The target, a glutathione S-transferase from Micrococcales: MAHRTDWDEALVTGEYRTSTRGASLDDVGFIHASRREQLPAVARFVHAGDTEELCVLVLDSETIEAAGTDVRLEDGGDGQLFPHVFGPIRPEWVHDVLPAVIGADGELRF

The starting antibody Fv, numbered sequentially along each chain: VH: QVQLKESGPGLVAPSQSLSITCTVSGFLSLYYRVNWVRQPPGKGLEWLGMIFDGGLTAYNSALKSRLSISKDNSKSQVFLKMNSLHTDDTARYYCARLDYLMKEYWGQGTTLTVSS VL: DIQMTQSPASLSASVGETVTITCRASGNIGSYLAWYQQKQGKSPQLLVYYADDLADGVPSRFSGSGSGTQYSLKINSLQPEDFGSYYCQHYTSDTSTFGGGTKLEIK

In silico complex, binder last:
């Protein structure tokens, strides 16, 4: 899940470096990602009351690893594993960009 | 089990600065926020600010100029600093940790008295 | 900033009664409302989050409802352990605001 402005910047620079809201790859050492089924709970928590335009960047871990960037499944709590990307995301790895909204009911739609 | 414990100076003179440490132990999720909340004697709860797992902070707008929240992940500690103390800052100070599954743990709180 | 107006400030009730506590926001807060219980001398405990979801271990006699600017906490069939103070809280990733609190006393 990303702010549209961060994605637009990555298209110019060639690198997406935002890990989570207000934290970069340099701050954390990796970019937080999630599987599709994990995204609703994480988005509702991380983006509570967020009015900025959102989008979902769809990635394939095999493509990322084939390019030489490490992707690890790490425990995000409760024994749930989350993918962490240990390097900047290149726009060519993103095979879809889906508009996303969190409704007043807290439901993520994308 | 997850446990939080606040530690602070107890008694501080007006115009001085406060530093309270929240020590977190037990299993921890990667998506969380730590809130700081105070409660003056006989009064309600007042939110002071928070820090996310990634280090992003947010503050109560009325107190923002006097507050700083930071953390040290290697020690599992979160810090609250408040400058220019007034007697009105006398309260019990709590830290609380909330994760993305909406599980929340509170410390027992520590009392700060601001008195000359 | 969102302001939270909680009512009543105090409430007396008997064991077995049903009570409702209300919270009014100064603007639309959607589902980002929580309810807390605080027993005298203890830390607050989360009861309800996202307006109507019960926290783990909270008895089903507690329920939250509301949307927009008006929210309620309902406690069915009061038990002796339910007496104490209750707070609503609006929360986002940028801010949080508590209501003024409601003291629930045994009659």
């Amino acid at each position: 899940m990303a702010h549209r402005t961060d994605w637009d910047e990555a298209l110019v620079t060639g690198e997406y470096r935002t890990s989570t809201r207000g934290a970069s790859l340099d701050d954390v050492g990796f970019i937080h990602a999630s599987r599709r089924e994990q995204l609703p709970a994480v988005a509702r928590f991380v983006h509570a009351g967020d009015t900025e335009e959102l989008c979902v960047l769809v990635l394939d871990s095999e493509t990322i690893e084939a390019a030489g960037t490490d992707v690890r499944l790490e425990d995000g709590g409760d024994g749930q594993l989350f993918p962490h990307v240990f390097g900047p995301i290149r726009p060519e790895w993103v095979h879809d960009v889906l508009p996303a909204v969190i409704g007043a009911d807290g439901e993520l739609r994308f | 089990q997850v446990q939080l414990k606040e530690s602070g100076p107890g008694l501080v003179a007006p115009s001085q600065s406060l530093s309270i440490t929240c020590t977190v132990s037990g299993f921890l999720s990667l998506y969380y926020r730590v809130n700081w909340v105070r409660q003056p004697p006989g009064k309600g709860l007042e939110w002071l600010g928070m820090i996310f797992d990634g280090g992003l902070t947010a503050y109560n707008s009325a107190l923002k100029s006097r507050l700083s929240i930071s953390k040290d992940n290697s020690k599992s500690q979160v810090f609250l600093k408040m400058n220019s103390l007034h007697t009105d800052d006398t309260a019990r100070y709590y830290c609380a940790r909330l994760d993305y599954l909406m599980k929340e743990y509170w410390g027992q709180g520590t009392t700060l008295t601001v008195s000359s | 900033d969102i302001q939270m107006t909680q009512s009543p400030a105090s409430l007396s009730a008997s064991v077995g009664e049903t009570v409702t506590i209300t919270c009014r926001a100064s603007g639309n807060i959607g589902s980002y409302l929580a309810w807390y219980q605080q027993k005298q001398g203890k830390s607050p405990q989360l009861l309800v989050y996202y307006a109507d979801d019960l926290a783990d271990g909270v008895p089903s006699r507690f329920s939250g409802s509301g949307s927009g600017t008006q929210y309620s906490l309902k406690i069915n069939s009061l038990q002796p352990e339910d007496f104490g103070s209750y707070y609503c809280q609006h929360y986002t990733s940028d801010t949080s605001t508590f209501g003024g609190g409601t003291k629930l006393e045994i009659k």

The site centered on a helical stretch of the target carrying A41, V42, R44, F45 and V46. Nearby lay target H32 and F82, and loops bearing R21, A48 to D50, and D75 to D78. The heavy chain covered the hydrophobic middle, while the light chain met R44 and the A48 loop. Every structure and outcome here reflects a prediction model's view of the interface, not a laboratory measurement.

The first mutant, light-chain Y50→S in CDR-L2, ranked far lower than the starting design, our initial baseline. The tyrosine had rested against target R44, whereas serine made no lasting contact. Light-chain S31 also lost its hydrogen bond to R44, suggesting that the ring helped hold that arginine in place.

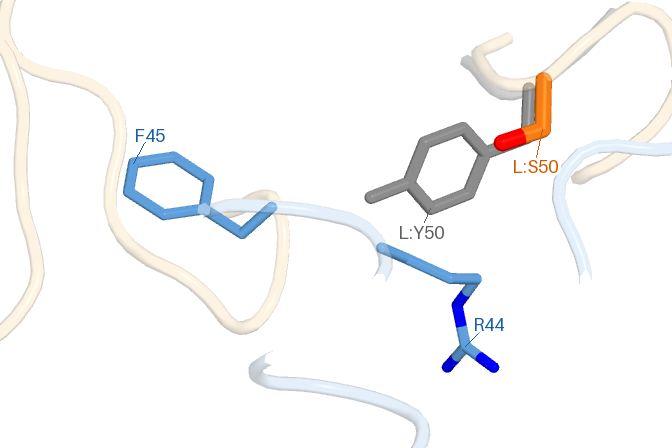
Light-chain Y50→S beside target R44 and F45, with the old side chain in gray, the new one in orange and target residues in blue. Only one of the repeated predictions is pictured each time, with dashes for its possible hydrogen bonds; only those that persist from model to model count as bonds in the text.

Light-chain S93→F, in CDR-L3, ranked higher and became the baseline. Serine had hydrogen-bonded to target R21 and the backbone of A48. Phenylalanine kept only the backbone-to-backbone bond with A48, but lay against R21, G49 and D50, while heavy-chain F52 gained contact with R21 and F45. The broader packing apparently outweighed the lost bonds.

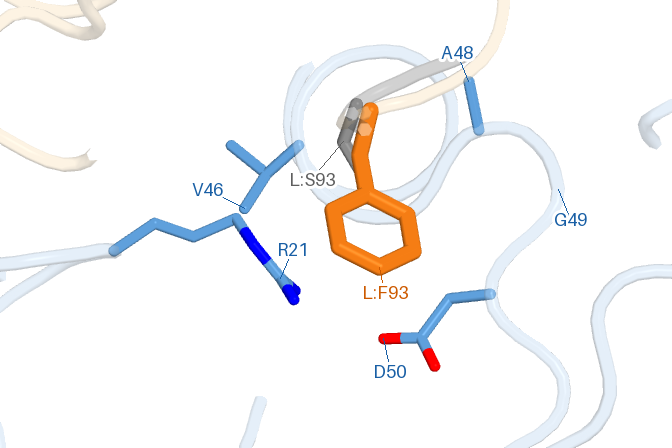
Light-chain S93→F among target R21, A48, G49 and D50.

Heavy-chain Y100→I, in CDR-H3, was predicted to diminish binding. Both side chains touched target A41, V42, F45 and F82, so the contacts at this position don't explain the drop. A smaller, branched residue may fill that hydrophobic patch less well than a flat ring.

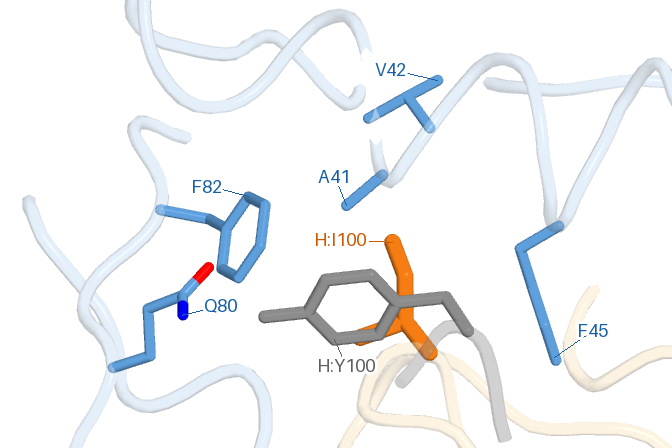
Heavy-chain Y100→I against target A41, V42, F45 and F82.

With heavy-chain Y32→R, in CDR-H1, the ranking fell sharply. The tyrosine had only grazed target F45, yet the mutant could not be placed reliably on the target. Perhaps the ring supported the loop's shape, or a positive charge was unwelcome there.

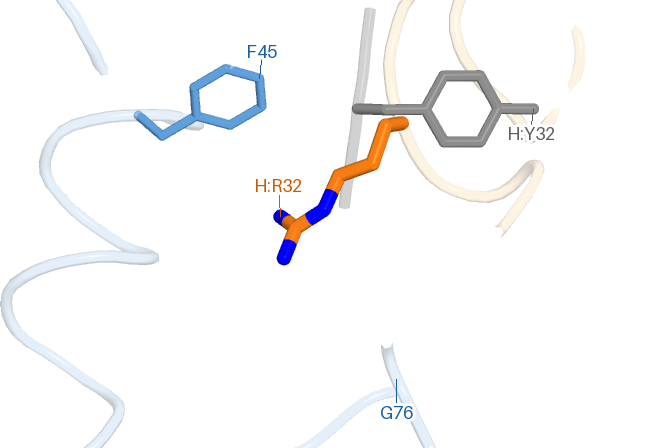
Heavy-chain Y32→R near target F45 and G76, with the mutant overlaid on the baseline's pose.

The heavy-chain swaps Y31→I, Y32→L, R33→W and F52→Y together ranked far lower. In the baseline, Y31 had nestled against target V42, V46 and F82, R33 had hydrogen-bonded to the backbone of F45, and F52 had touched R21 and F45. No convincing pose emerged, and the blame could not be assigned to any one swap.

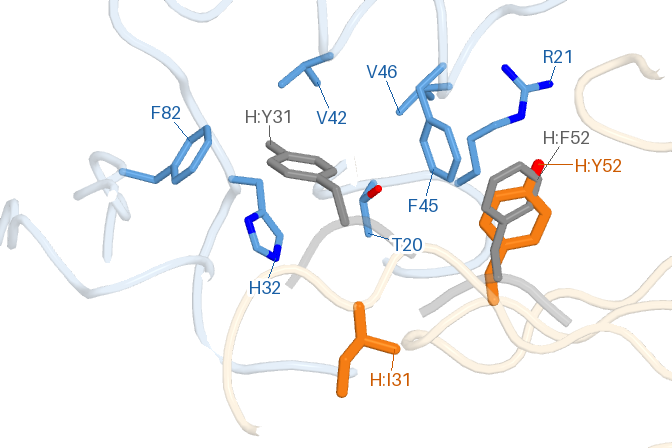
Heavy-chain Y31→I and F52→Y, overlaid on the baseline's pose near target R21, V42, F45, V46 and F82.

Heavy-chain Y100→N was predicted to diminish binding greatly, and its placement was uncertain. A short, polar amide is probably a poor substitute for a ring against target V42, F45 and F82, which offer it little hydrogen bonding.

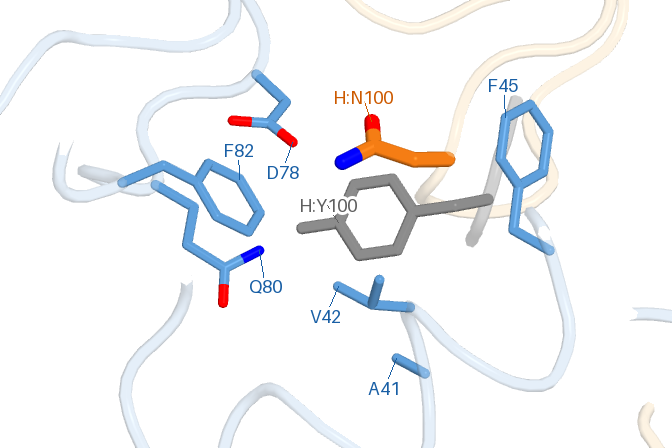
Heavy-chain Y100→N facing target A41, V42, F45 and F82.

Light-chain F93→E ranked below the baseline. Glutamate kept the backbone bond to target A48 and formed a salt bridge with R21, but it also sat close to the negatively charged D50. Heavy-chain F52 lost its contacts with R21 and F45 as well. Repulsion and lost packing likely cost more than the bridge returned.

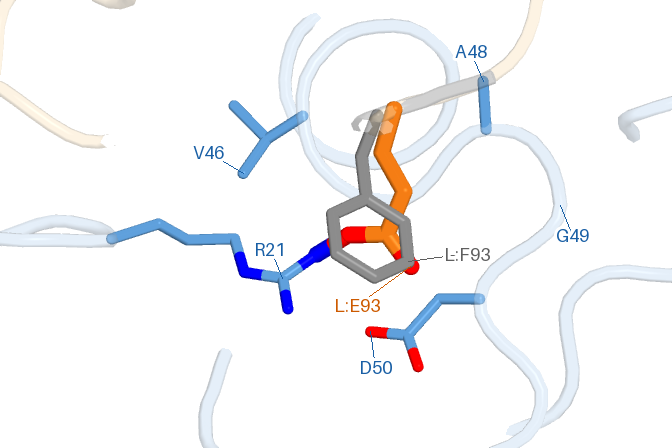
Light-chain F93→E between target R21 and D50.

A mutant combining heavy-chain G54→F, L56→Y, Y100→F and K103→L landed far down the ranking, with no dependable pose. G54 had skimmed the target's T20 to A23 loop, L56 had leaned on R21, and K103 had made no consistent contact. Added bulk might have crowded that loop, but the combination says little about any single swap, including the removal of Y100's hydroxyl.

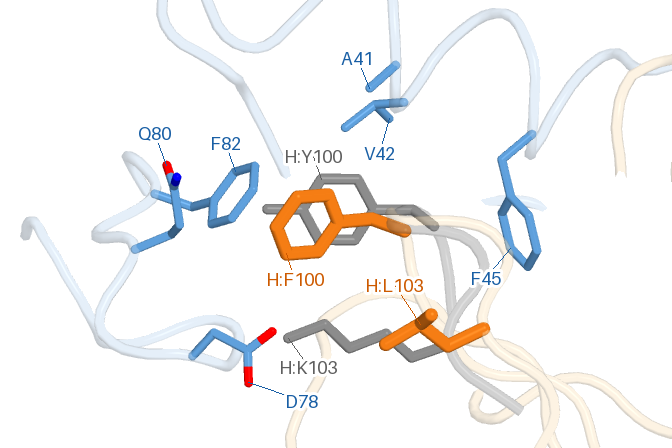
Heavy-chain Y100→F and K103→L, overlaid on the baseline's pose near target V42, F45, D78 and F82.

Heavy-chain F52→E, in CDR-H2, was predicted to boost binding and was carried forward. It traded packing against target R21 and F45 for a salt bridge with R21. Unlike the glutamate at light-chain 93, this one reached the arginine without approaching a target acid. It may also have offset the positive charge of heavy-chain R33, now close to R21.

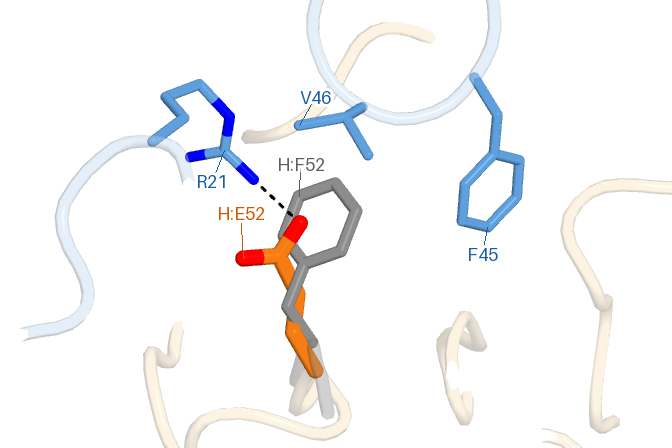
Heavy-chain F52→E beside target R21, F45 and V46.

Heavy-chain S29→A, Y31→L, R33→N and L56→I, made together, ranked much lower. L31 still touched target H32 and V42, but lost tyrosine's hydrogen bond to H32 and its reach to F45, V46 and F82. N33 merely brushed F45, whose backbone arginine had bonded to. A29 stayed marginal, and I56 met target G22. The thinner coverage around F45 was the likeliest cause, and a new salt bridge from light-chain D53 to target R44 did not make up for it.

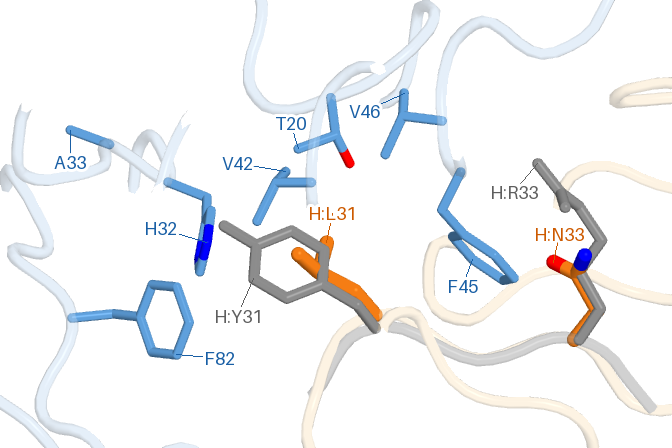
Heavy-chain Y31→L and R33→N near target H32, V42, F45, V46 and F82.

Heavy-chain L30→D, L56→Q and M102→Q, combined with light-chain Y91→H, ranked higher and formed the new baseline. D30 kept leucine's backbone bond to target G76, touched F82 and added hydrogen bonds to H32 and H84, natural partners for a carboxylate. Where L56 had hardly met the target, Q56 bonded to the backbone of R21 and lay against G22 and A23. Heavy-chain 102 still only grazed F45, and light-chain 91 remained without stable contact. The new polar bonds plausibly explain the gain, though no swap was tested alone.

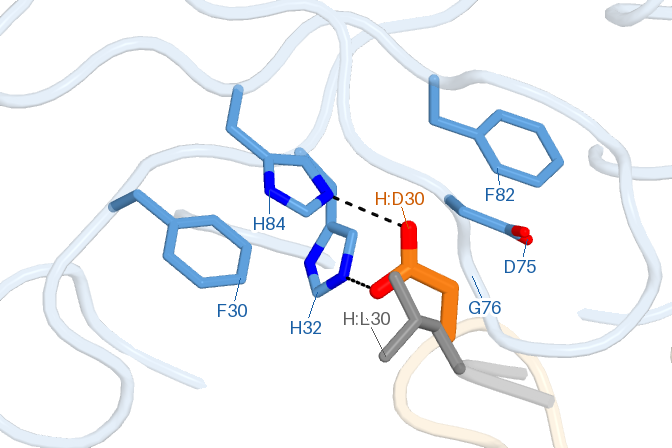
Heavy-chain L30→D among target H32, G76, F82 and H84.

Shortening the acid with heavy-chain E52→D lowered the ranking. The salt bridge to target R21 gave way to a glancing touch, and heavy-chain Q56 lost its bond to that residue's backbone. Reach seemed to matter as well as charge.

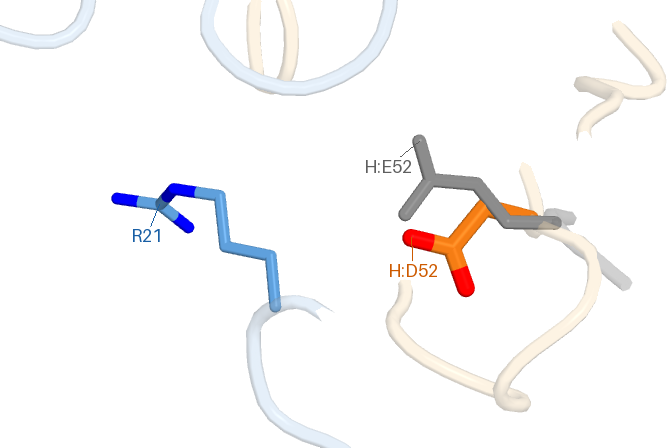
Heavy-chain E52→D next to target R21.

Light-chain Y32→M, in CDR-L1, was predicted to diminish binding. Tyrosine had spanned target R44 and A48, while methionine touched A48 and G49 and let go of R44. A flexible chain probably offered the arginine less than an aromatic face did.

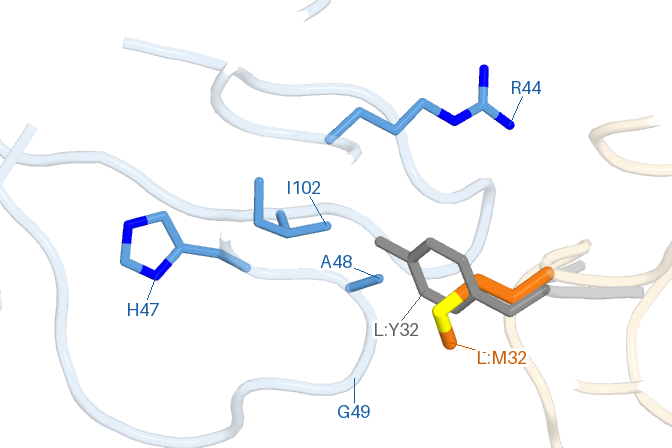
Light-chain Y32→M near target R44, A48 and G49.

Heavy-chain S29→P, R33→Y and Q56→G, together with light-chain F93→S, ranked far below the baseline, and the complex could not be modelled with confidence. These positions had supplied hydrogen bonds to the target backbone at G76, F45, R21 and A48, respectively. Only the return to serine had been compared in isolation, where it was the less favored residue; the other swaps' shares were unknown.

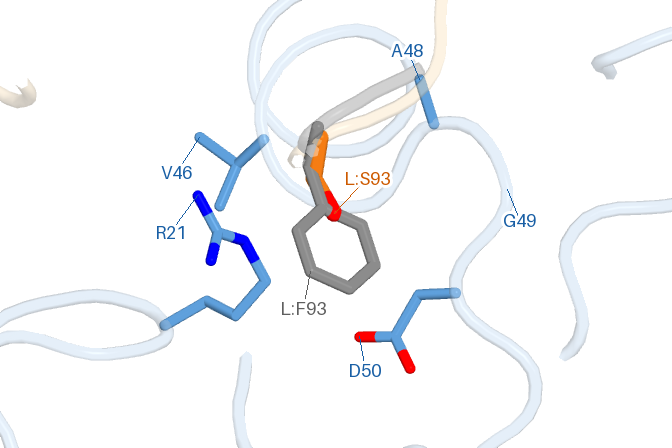
Light-chain F93→S, overlaid on the baseline's pose near target R21, A48, G49 and D50.

Heavy-chain Y32→F left the ranking essentially unchanged, and the baseline kept its tyrosine. Either ring made only a fleeting contact with target F45. Taken with the arginine mutant, this suggested that the ring was useful and its hydroxyl dispensable.

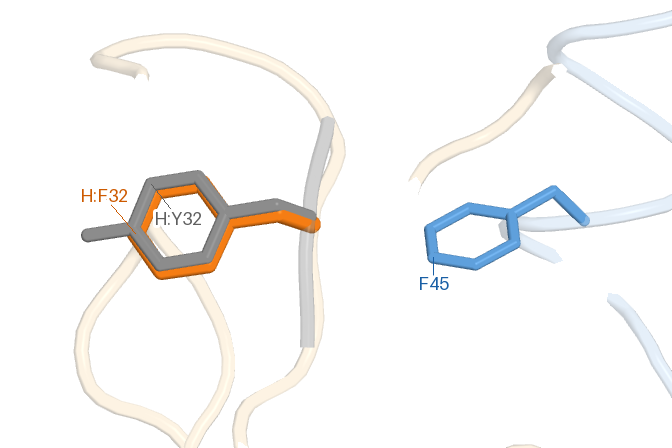
Heavy-chain Y32→F beside target F45.

For heavy-chain Y100→S, predicted binding dropped steeply. The antibody adopted a different pose, with serine hydrogen-bonded to target D96 and the backbone of V97, away from the patch tyrosine had covered. As with isoleucine and asparagine, the result pointed to a need for a large hydrophobic surface at this position.

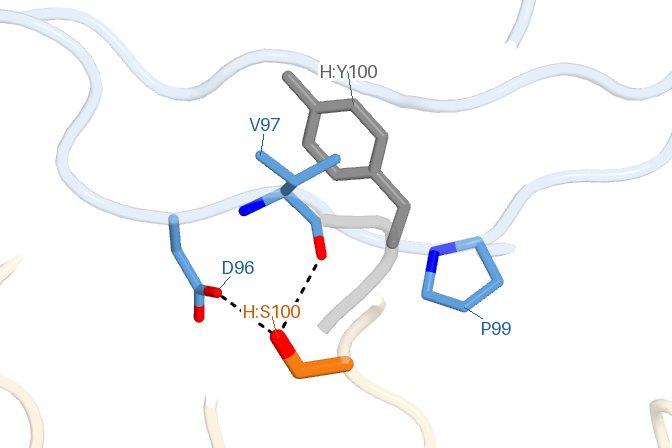
Heavy-chain Y100→S near target D96, V97 and P99, with the earlier binder overlaid on the new pose.

Light-chain Y32→P ranked lower. Proline gave up tyrosine's contacts with target R44 and A48 and formed no steady ones of its own. Neighboring light-chain S31 picked up hydrogen bonds to R44 and the backbone of target D105, but these apparently could not replace the ring.

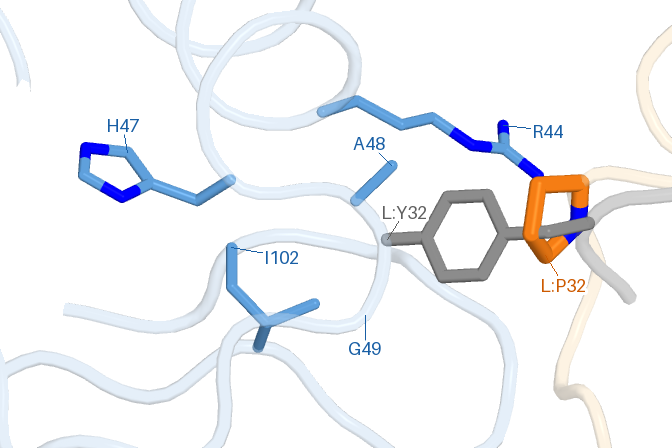
Light-chain Y32→P near target R44, A48 and G49.

The best design overall carried heavy-chain L30→D, F52→E, L56→Q and M102→Q, with light-chain Y91→H and S93→F. It ranked far higher than the starting design, and its interface was predicted with confidence.

Its sequence: VH: QVQLKESGPGLVAPSQSLSITCTVSGFLSDYYRVNWVRQPPGKGLEWLGMIEDGGQTAYNSALKSRLSISKDNSKSQVFLKMNSLHTDDTARYYCARLDYLQKEYWGQGTTLTVSS VL: DIQMTQSPASLSASVGETVTITCRASGNIGSYLAWYQQKQGKSPQLLVYYADDLADGVPSRFSGSGSGTQYSLKINSLQPEDFGSYYCQHHTFDTSTFGGGTKLEIK

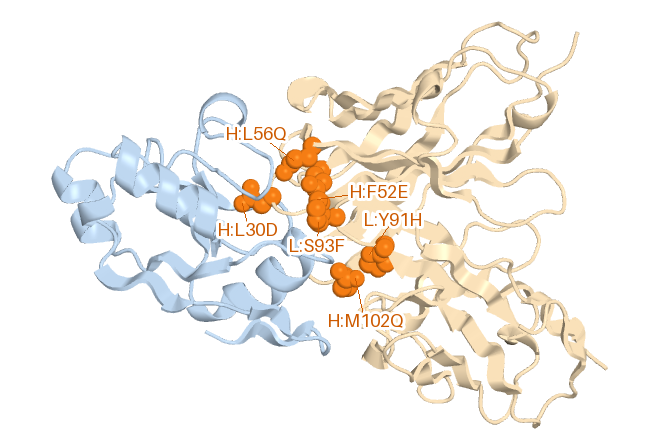
The final complex, with the target in pale blue, the binder in pale orange and side chains that differ from the start as orange spheres.

The predictions favor a binder that covers this target's hydrophobic middle with aromatic rings. Heavy-chain Y100 against A41, V42, F45 and F82 had the clearest support. Heavy-chain Y31 and R33 also engaged F45 and look worth keeping, although they were changed only in combinations. On the light chain, the predictions favor tyrosines at 32 and 50 against target R44, and phenylalanine at 93 across R21, G49 and D50.

Around that core, they favor polar groups with suitable reach, especially glutamate at heavy-chain 52 for target R21. Less certainly, they favor aspartate at heavy-chain 30 for target H32 and H84, and glutamine at heavy-chain 56 for the R21 backbone. They disfavor small or polar residues at heavy-chain 100, an acid beside target D50, loss of the rings around R44, and arginine at heavy-chain 32, where tyrosine and phenylalanine served about equally well.